A phenylalanine on a target helix stood out at this site, with several binder side chains gathered around its ring. It belonged to the rhodanese domain of mouse dual specificity protein phosphatase 8, and its partner was a 71-residue minibinder.

Target sequence: GPGGPLVIDSRSFVEYNSCHVLSSVNICCSKLVKRRLQQGKVTIAELIQPATRSQVDATEPQDVVVYDQSTRDASVLAADSFLSILLSKLDGCFDSVAILTGGFATFSSCFPGLCE

Starting binder: GIVVAEAKSSKRSHRLAEKVAKKIEKLGLKAIVLYDGGKPGKEVAIYVDAPADDIDDVKDFLQLFVEAANN

A model of the two together, with the target as the first chain:
């Protein structure tokens, strides 16, 4: 949609708070988040909305890009890994789901001016 | 049940506690931040009311706050 894809940082809170892709939303890597997503106790929509806004305020983008610290190839991820589970949930919600190849490590090396 | 994590009180740890509490609330759990609670050397604390099956995972999640506050 307008303004480009939704960018999701799937790293820990510490990693995100330290430095992340501009305008990315952190879906924090943790057993808590993983379990509650798997159990259906929280939805992707709830996790990506700003804390001070309702879902009614947001236009849902059709495309999403997700990254962790360094994954190059999602097909070799363990099925129970956080990124694998997150990608599966996103695929049910969005028209196109992709990863940043090589994660934040590669992106920040190539495009430091697009990180904050 | 109630899970608690604490860090030394500072402008930084107060901001971090609020950010972590907001993330917990987005997960559908209730969280409260209490400032300067109870002990010499003053502390900030996050209290989370979580179902029994989430207790250990909430403890792990709150360690993110403790680690960030100590750095």

The binder's first helix surrounded that phenylalanine, target F13, with L16, K19, V20 and K23. Binder L27, L29, V58 and F61 covered target L32, while binder D53, D54 and D57 met a basic patch made of target R35, R36 and K41. All structures and effects on binding described here were computed, not measured.

The first candidate, L to Y at position 16, was predicted to come out level with the starting design. Leucine had rested against target F13, and tyrosine did so while also reaching target N17. The extra reach brought no evident benefit, so leucine stayed.

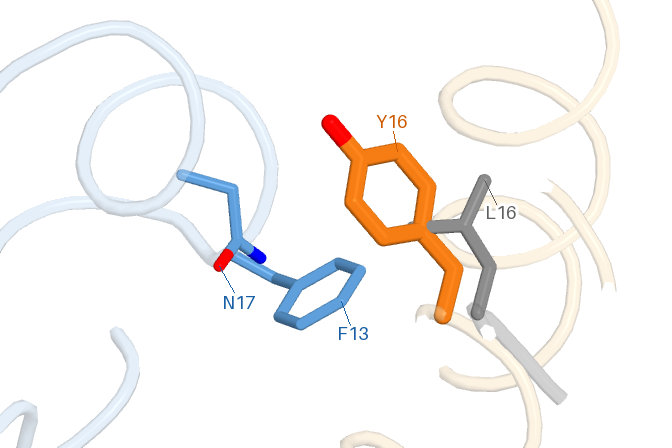
L to Y at position 16, with the old side chain in gray, the new one in orange, and target F13 and N17 in blue. Dashes in these pictures mark polar contacts in a single prediction; the text follows the consensus of the predictions, so the two can differ.

With L to V at position 16 and F to M at position 61, the modelled binder engaged the target less strongly than the start. Binder L16 had touched target F13, and binder F61 had lain across target C28, S30 and L32. The candidate could not be placed reliably. Reduced hydrophobic coverage was a plausible cause, but neither edit could be singled out.

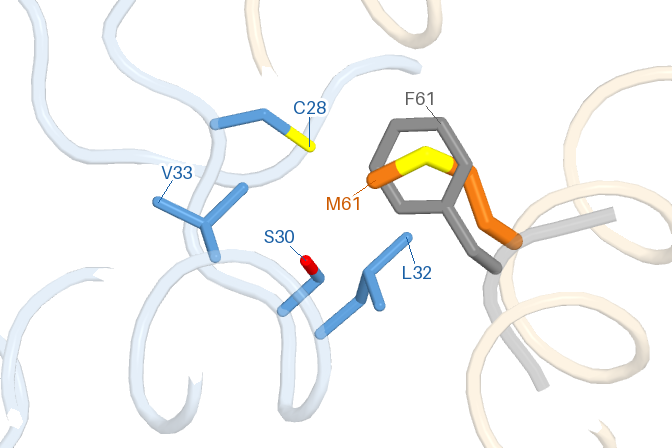
F to M at position 61, beside target C28, S30, L32 and V33.

Carrying K to T at position 26, the binder was unchanged in predicted binding. This first-helix lysine had contacted target L47 and hydrogen bonded to the backbone of target Q49. Threonine touched target L47 and P50 without that bond, suggesting that it was dispensable. The edit was not kept.

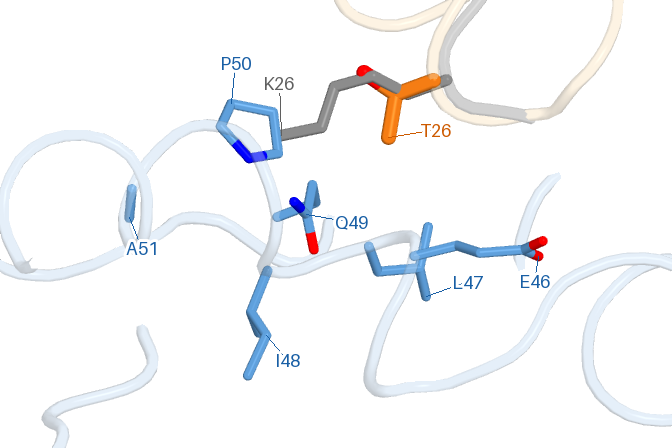
K to T at position 26, near target L47, Q49 and P50.

Together, K to E at position 19 and D to N at position 54 were judged likely to be highly detrimental to binding. Binder K19 had leaned on target F13 and hydrogen bonded to target N17, while the binder's loop residue D54 had formed salt bridges with target R35 and R36. No dependable structure emerged. Removing the charge facing the arginines could have been costly, as could reversing the charge at position 19.

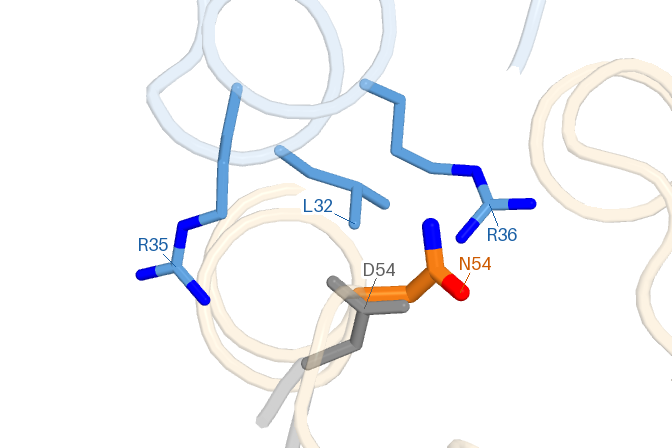
D to N at position 54, overlaid on the earlier design's pose, with target L32, R35 and R36.

The pairing of K to L at position 22 with D to K at position 57 was expected to leave the binder less able to bind. Binder K22 had only grazed target A51, whereas D57, on the binder's second helix, had touched target K31 and L32 and paired with target R35. The new arrangement was uncertain. Repulsion from those basic neighbors was a reasonable inference, though neither edit was tried alone.

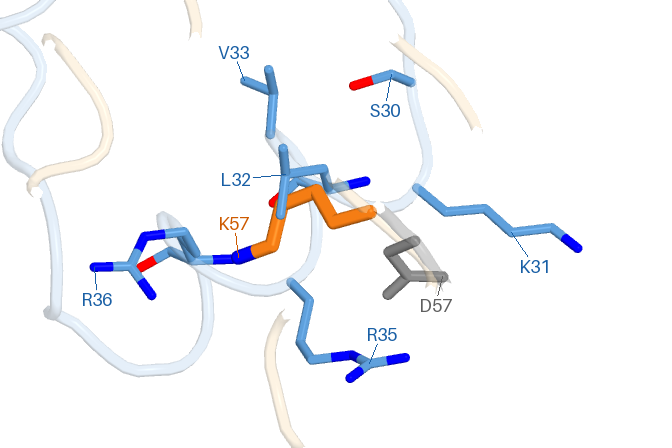
D to K at position 57, overlaid on the earlier design's pose, near target K31, L32 and R35.

The candidate with L to I at position 27 seemed, by prediction, to bind less strongly than the start. From the first helix, leucine had nestled against target L32 and V33, its backbone hydrogen bonded to target R36. Isoleucine gave no trustworthy placement, leaving the cost of this conservative edit unexplained.

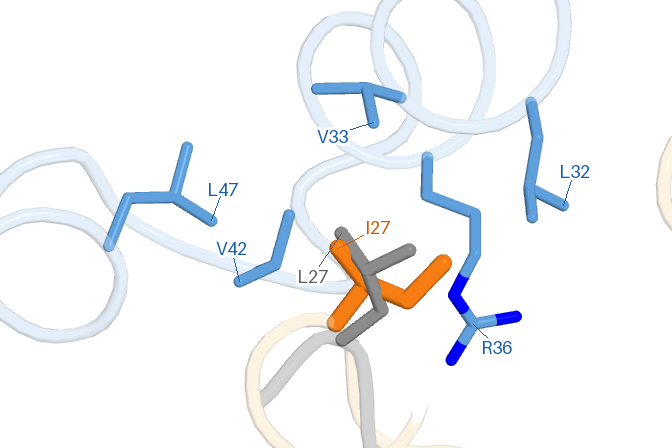
L to I at position 27, among target L32, V33, R36 and L47.

An edit of K to D at position 26 was expected to finish even with the best design so far, still the start. Aspartate lost the bond to target Q49 and merely brushed target V42, L47 and P50, while binder L29 slipped off target L32. Position 26 appeared to tolerate even a reversed charge, but lysine was retained.

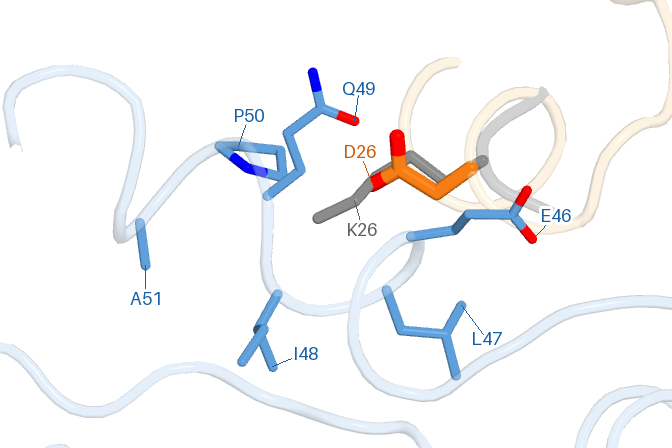
K to D at position 26, alongside target L47, Q49 and P50.

With L to H at position 29, the binder engaged the target far less strongly in the prediction. This loop leucine had sat against target L32 and R36. No reliable complex was obtained, but a polar ring may have been a poor match for a leucine and the aliphatic stem of an arginine.

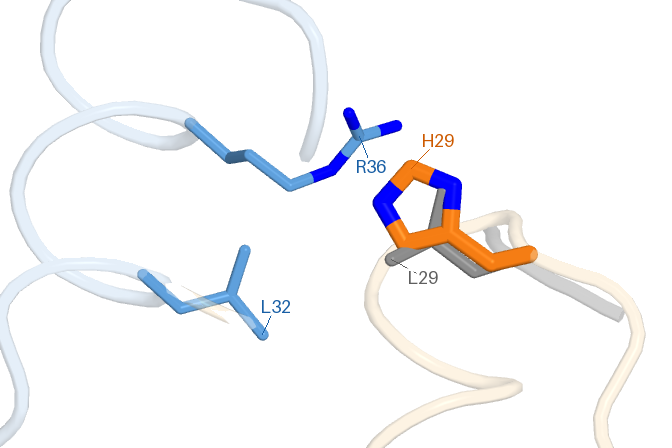
L to H at position 29, overlaid on the earlier design's pose, with target L32 and R36.

Carrying L to Q at position 29 and D to Y at position 57, the binder was severely impaired in computed binding. Both original residues had touched target L32, and the aspartate had paired with target R35. The new contacts could not be established. Added polarity in the loop, loss of the acid or tyrosine's bulk could each have contributed.

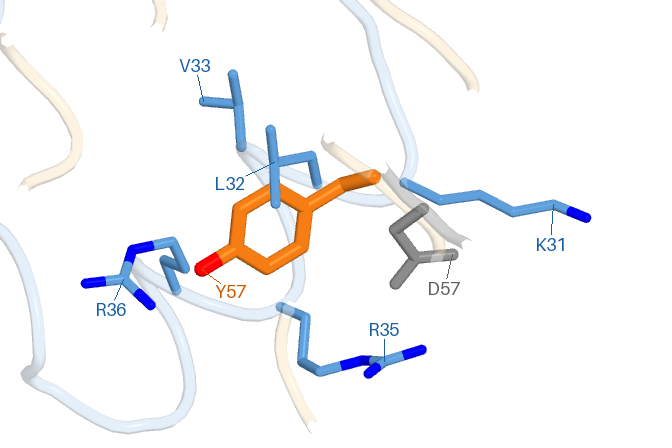
D to Y at position 57, overlaid on the earlier design's pose, near target K31, L32 and R35.

Combining L to P at position 16 with L to E at position 29 was predicted to be very harmful to binding. The first leucine had contacted target F13 and the second target L32 and R36, but their replacements found no settled position. Proline may have disrupted the first helix, and glutamate may have put charge against a nonpolar surface. The start remained the best design so far.

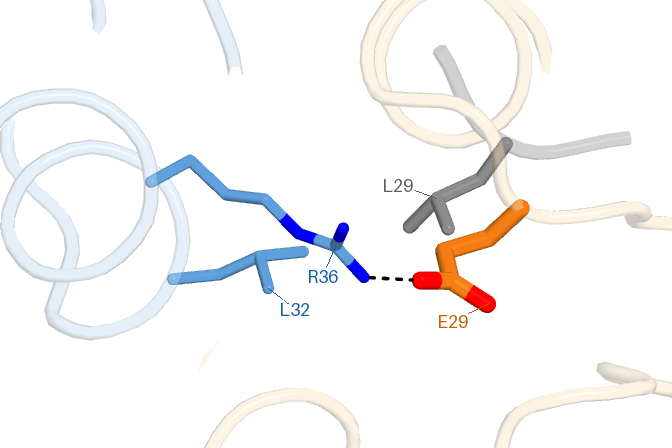
L to E at position 29, facing target L32 and R36.

The candidate with D to E at position 54 and L to E at position 64 was expected to be far better able to bind. Binder E54 kept the salt bridge to target R36 but gave up aspartate's contacts with target L32 and R35. On the second helix, L64 had scarcely reached the target, whereas E64 lay against target F13 and V14 and hydrogen bonded to their backbone. Binder K23 also gained contact with target C28, while binder K19 lost its bond to target N17.

A carboxylate suits the exposed backbone amides at the start of a helix, which offered a plausible explanation, although the edits were never separated. Both were carried forward in the new best design so far.

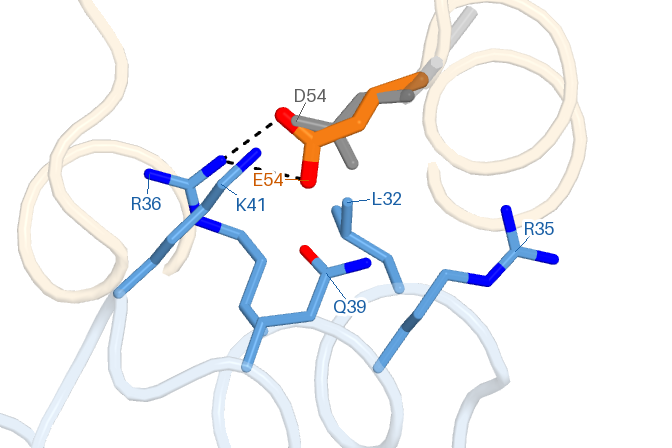
D to E at position 54, with target L32, R35, R36 and K41.

On that background, L to F at position 29 seemed to weaken predicted binding. Phenylalanine still touched target L32 and R36, and binder I24 now reached target L32. However, binder E54, D57 and F61 lost close packing with target R36, K31 and S30, respectively. The larger ring may have nudged the interface apart, and it was not kept.

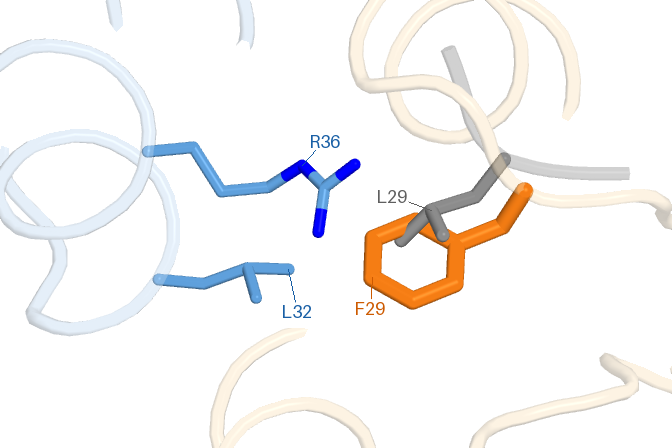
L to F at position 29, next to target L32 and R36.

An edit of D to R at position 60 was predicted to fall far behind the best design so far. This second-helix aspartate had no persistent target contact, and the candidate's placement was unresolved, so contacts did not explain the result. Longer-range repulsion from the target's basic surface was one possibility.

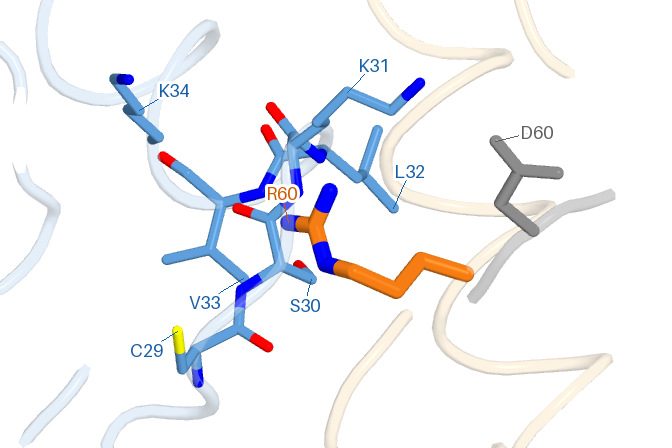
D to R at position 60, overlaid on the earlier design's pose, with target S30, K31 and K34.

With V in place of L at position 27, the modelled binder engaged the target about as strongly as the best design so far. Valine kept contact with target L32 and the backbone bond to target R36, and now leaned on that arginine instead of target V33 and L47. Binder L29 lost touch with target L32. Valine branches near the backbone just as isoleucine does, so branching alone could not explain the earlier result, which came on a different background. Leucine stayed.

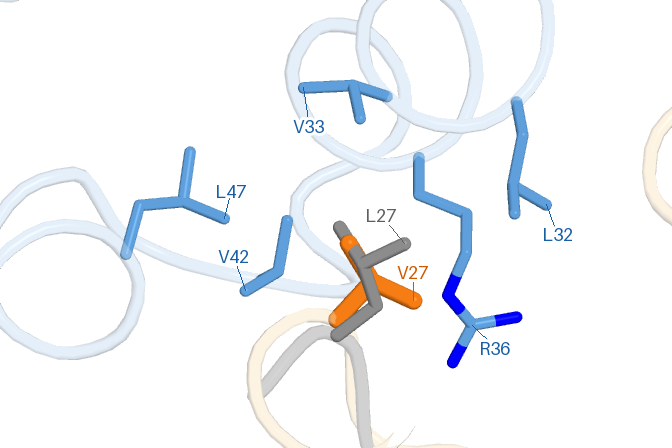
L to V at position 27, among target L32, V33, R36 and L47.

Carrying K to H at position 23, the binder was greatly improved in predicted binding. This first-helix lysine had touched target F13 and C28 and hydrogen bonded to target N26. Histidine fitted against the same residues without those bonds, suggesting that a compact ring suited the spot better than a flexible, charged chain. Binder L16 gained contact with target N17, binder K19 regained its bond there, and binder K26 bonded to the backbone of target L47, although binder L29 left target L32. The edit was carried forward.

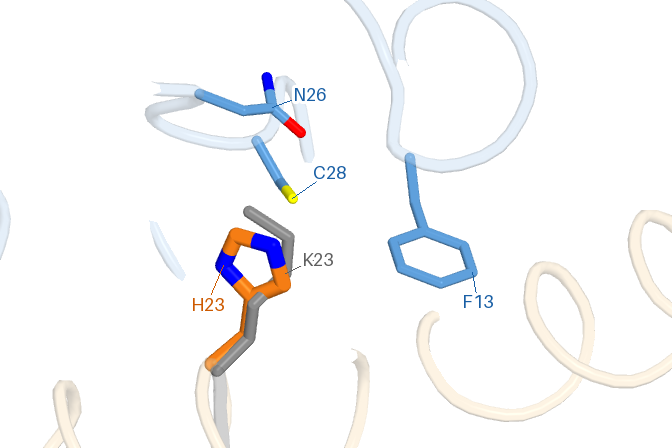
K to H at position 23, with target F13, N26 and C28.

An edit of V to M at position 20 was computed to be beneficial for binding relative to the best design so far. Both residues met target F13 from the first helix, and a salt bridge between binder E54 and target K41 was lost. The contacts did not explain the gain, though the longer, pliable methionine may have fitted the ring more closely. This edit was kept.

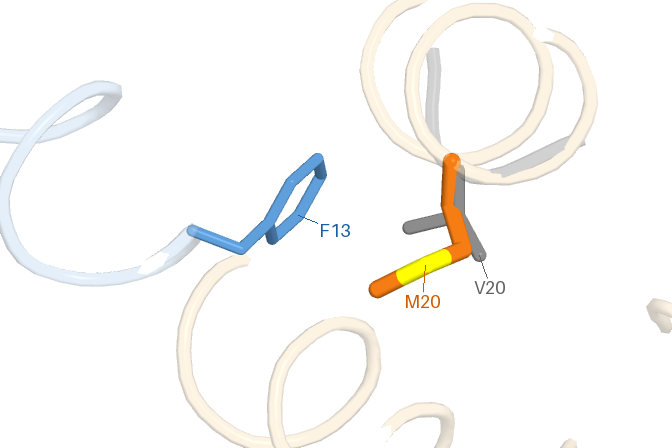
V to M at position 20, against target F13.

The best design overall carried M20, H23, E54 and E64, and was predicted to bind far better than the start, with a confidently modelled interface.

Final binder: GIVVAEAKSSKRSHRLAEKMAKHIEKLGLKAIVLYDGGKPGKEVAIYVDAPADEIDDVKDFLQEFVEAANN

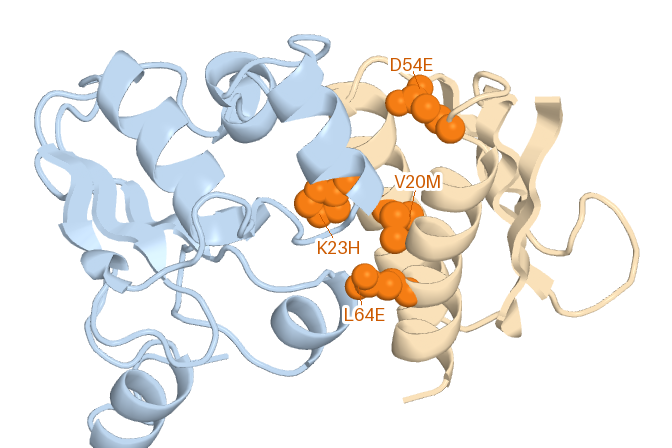
The whole final complex, with the target in pale blue, the binder in pale orange, and side chains that differ from the start as orange spheres.

The predictions favored a binder that enclosed target F13, with methionine at position 20 and histidine at 23, supported by K19 and by leucine or tyrosine at 16. They also favored glutamate at binder position 64, facing the backbone of target F13 and V14, though it was only assessed together with E54. Around target L32, the preferred design kept hydrophobic L27, L29, V58 and F61, bordered by acids at 54 and 57 for target R36 and R35. Binder position 29 preferred leucine to histidine or phenylalanine, whereas 26 was permissive and 27 accepted valine.

On the same evidence, the binder edits to avoid were rings at 29, isoleucine at 27 and arginine at 60. Paired edits cast less specific doubt on valine or proline at 16, glutamate at 19, leucine at 22, polar residues at 29, methionine at 61, and any removal of the acids facing the target's arginines.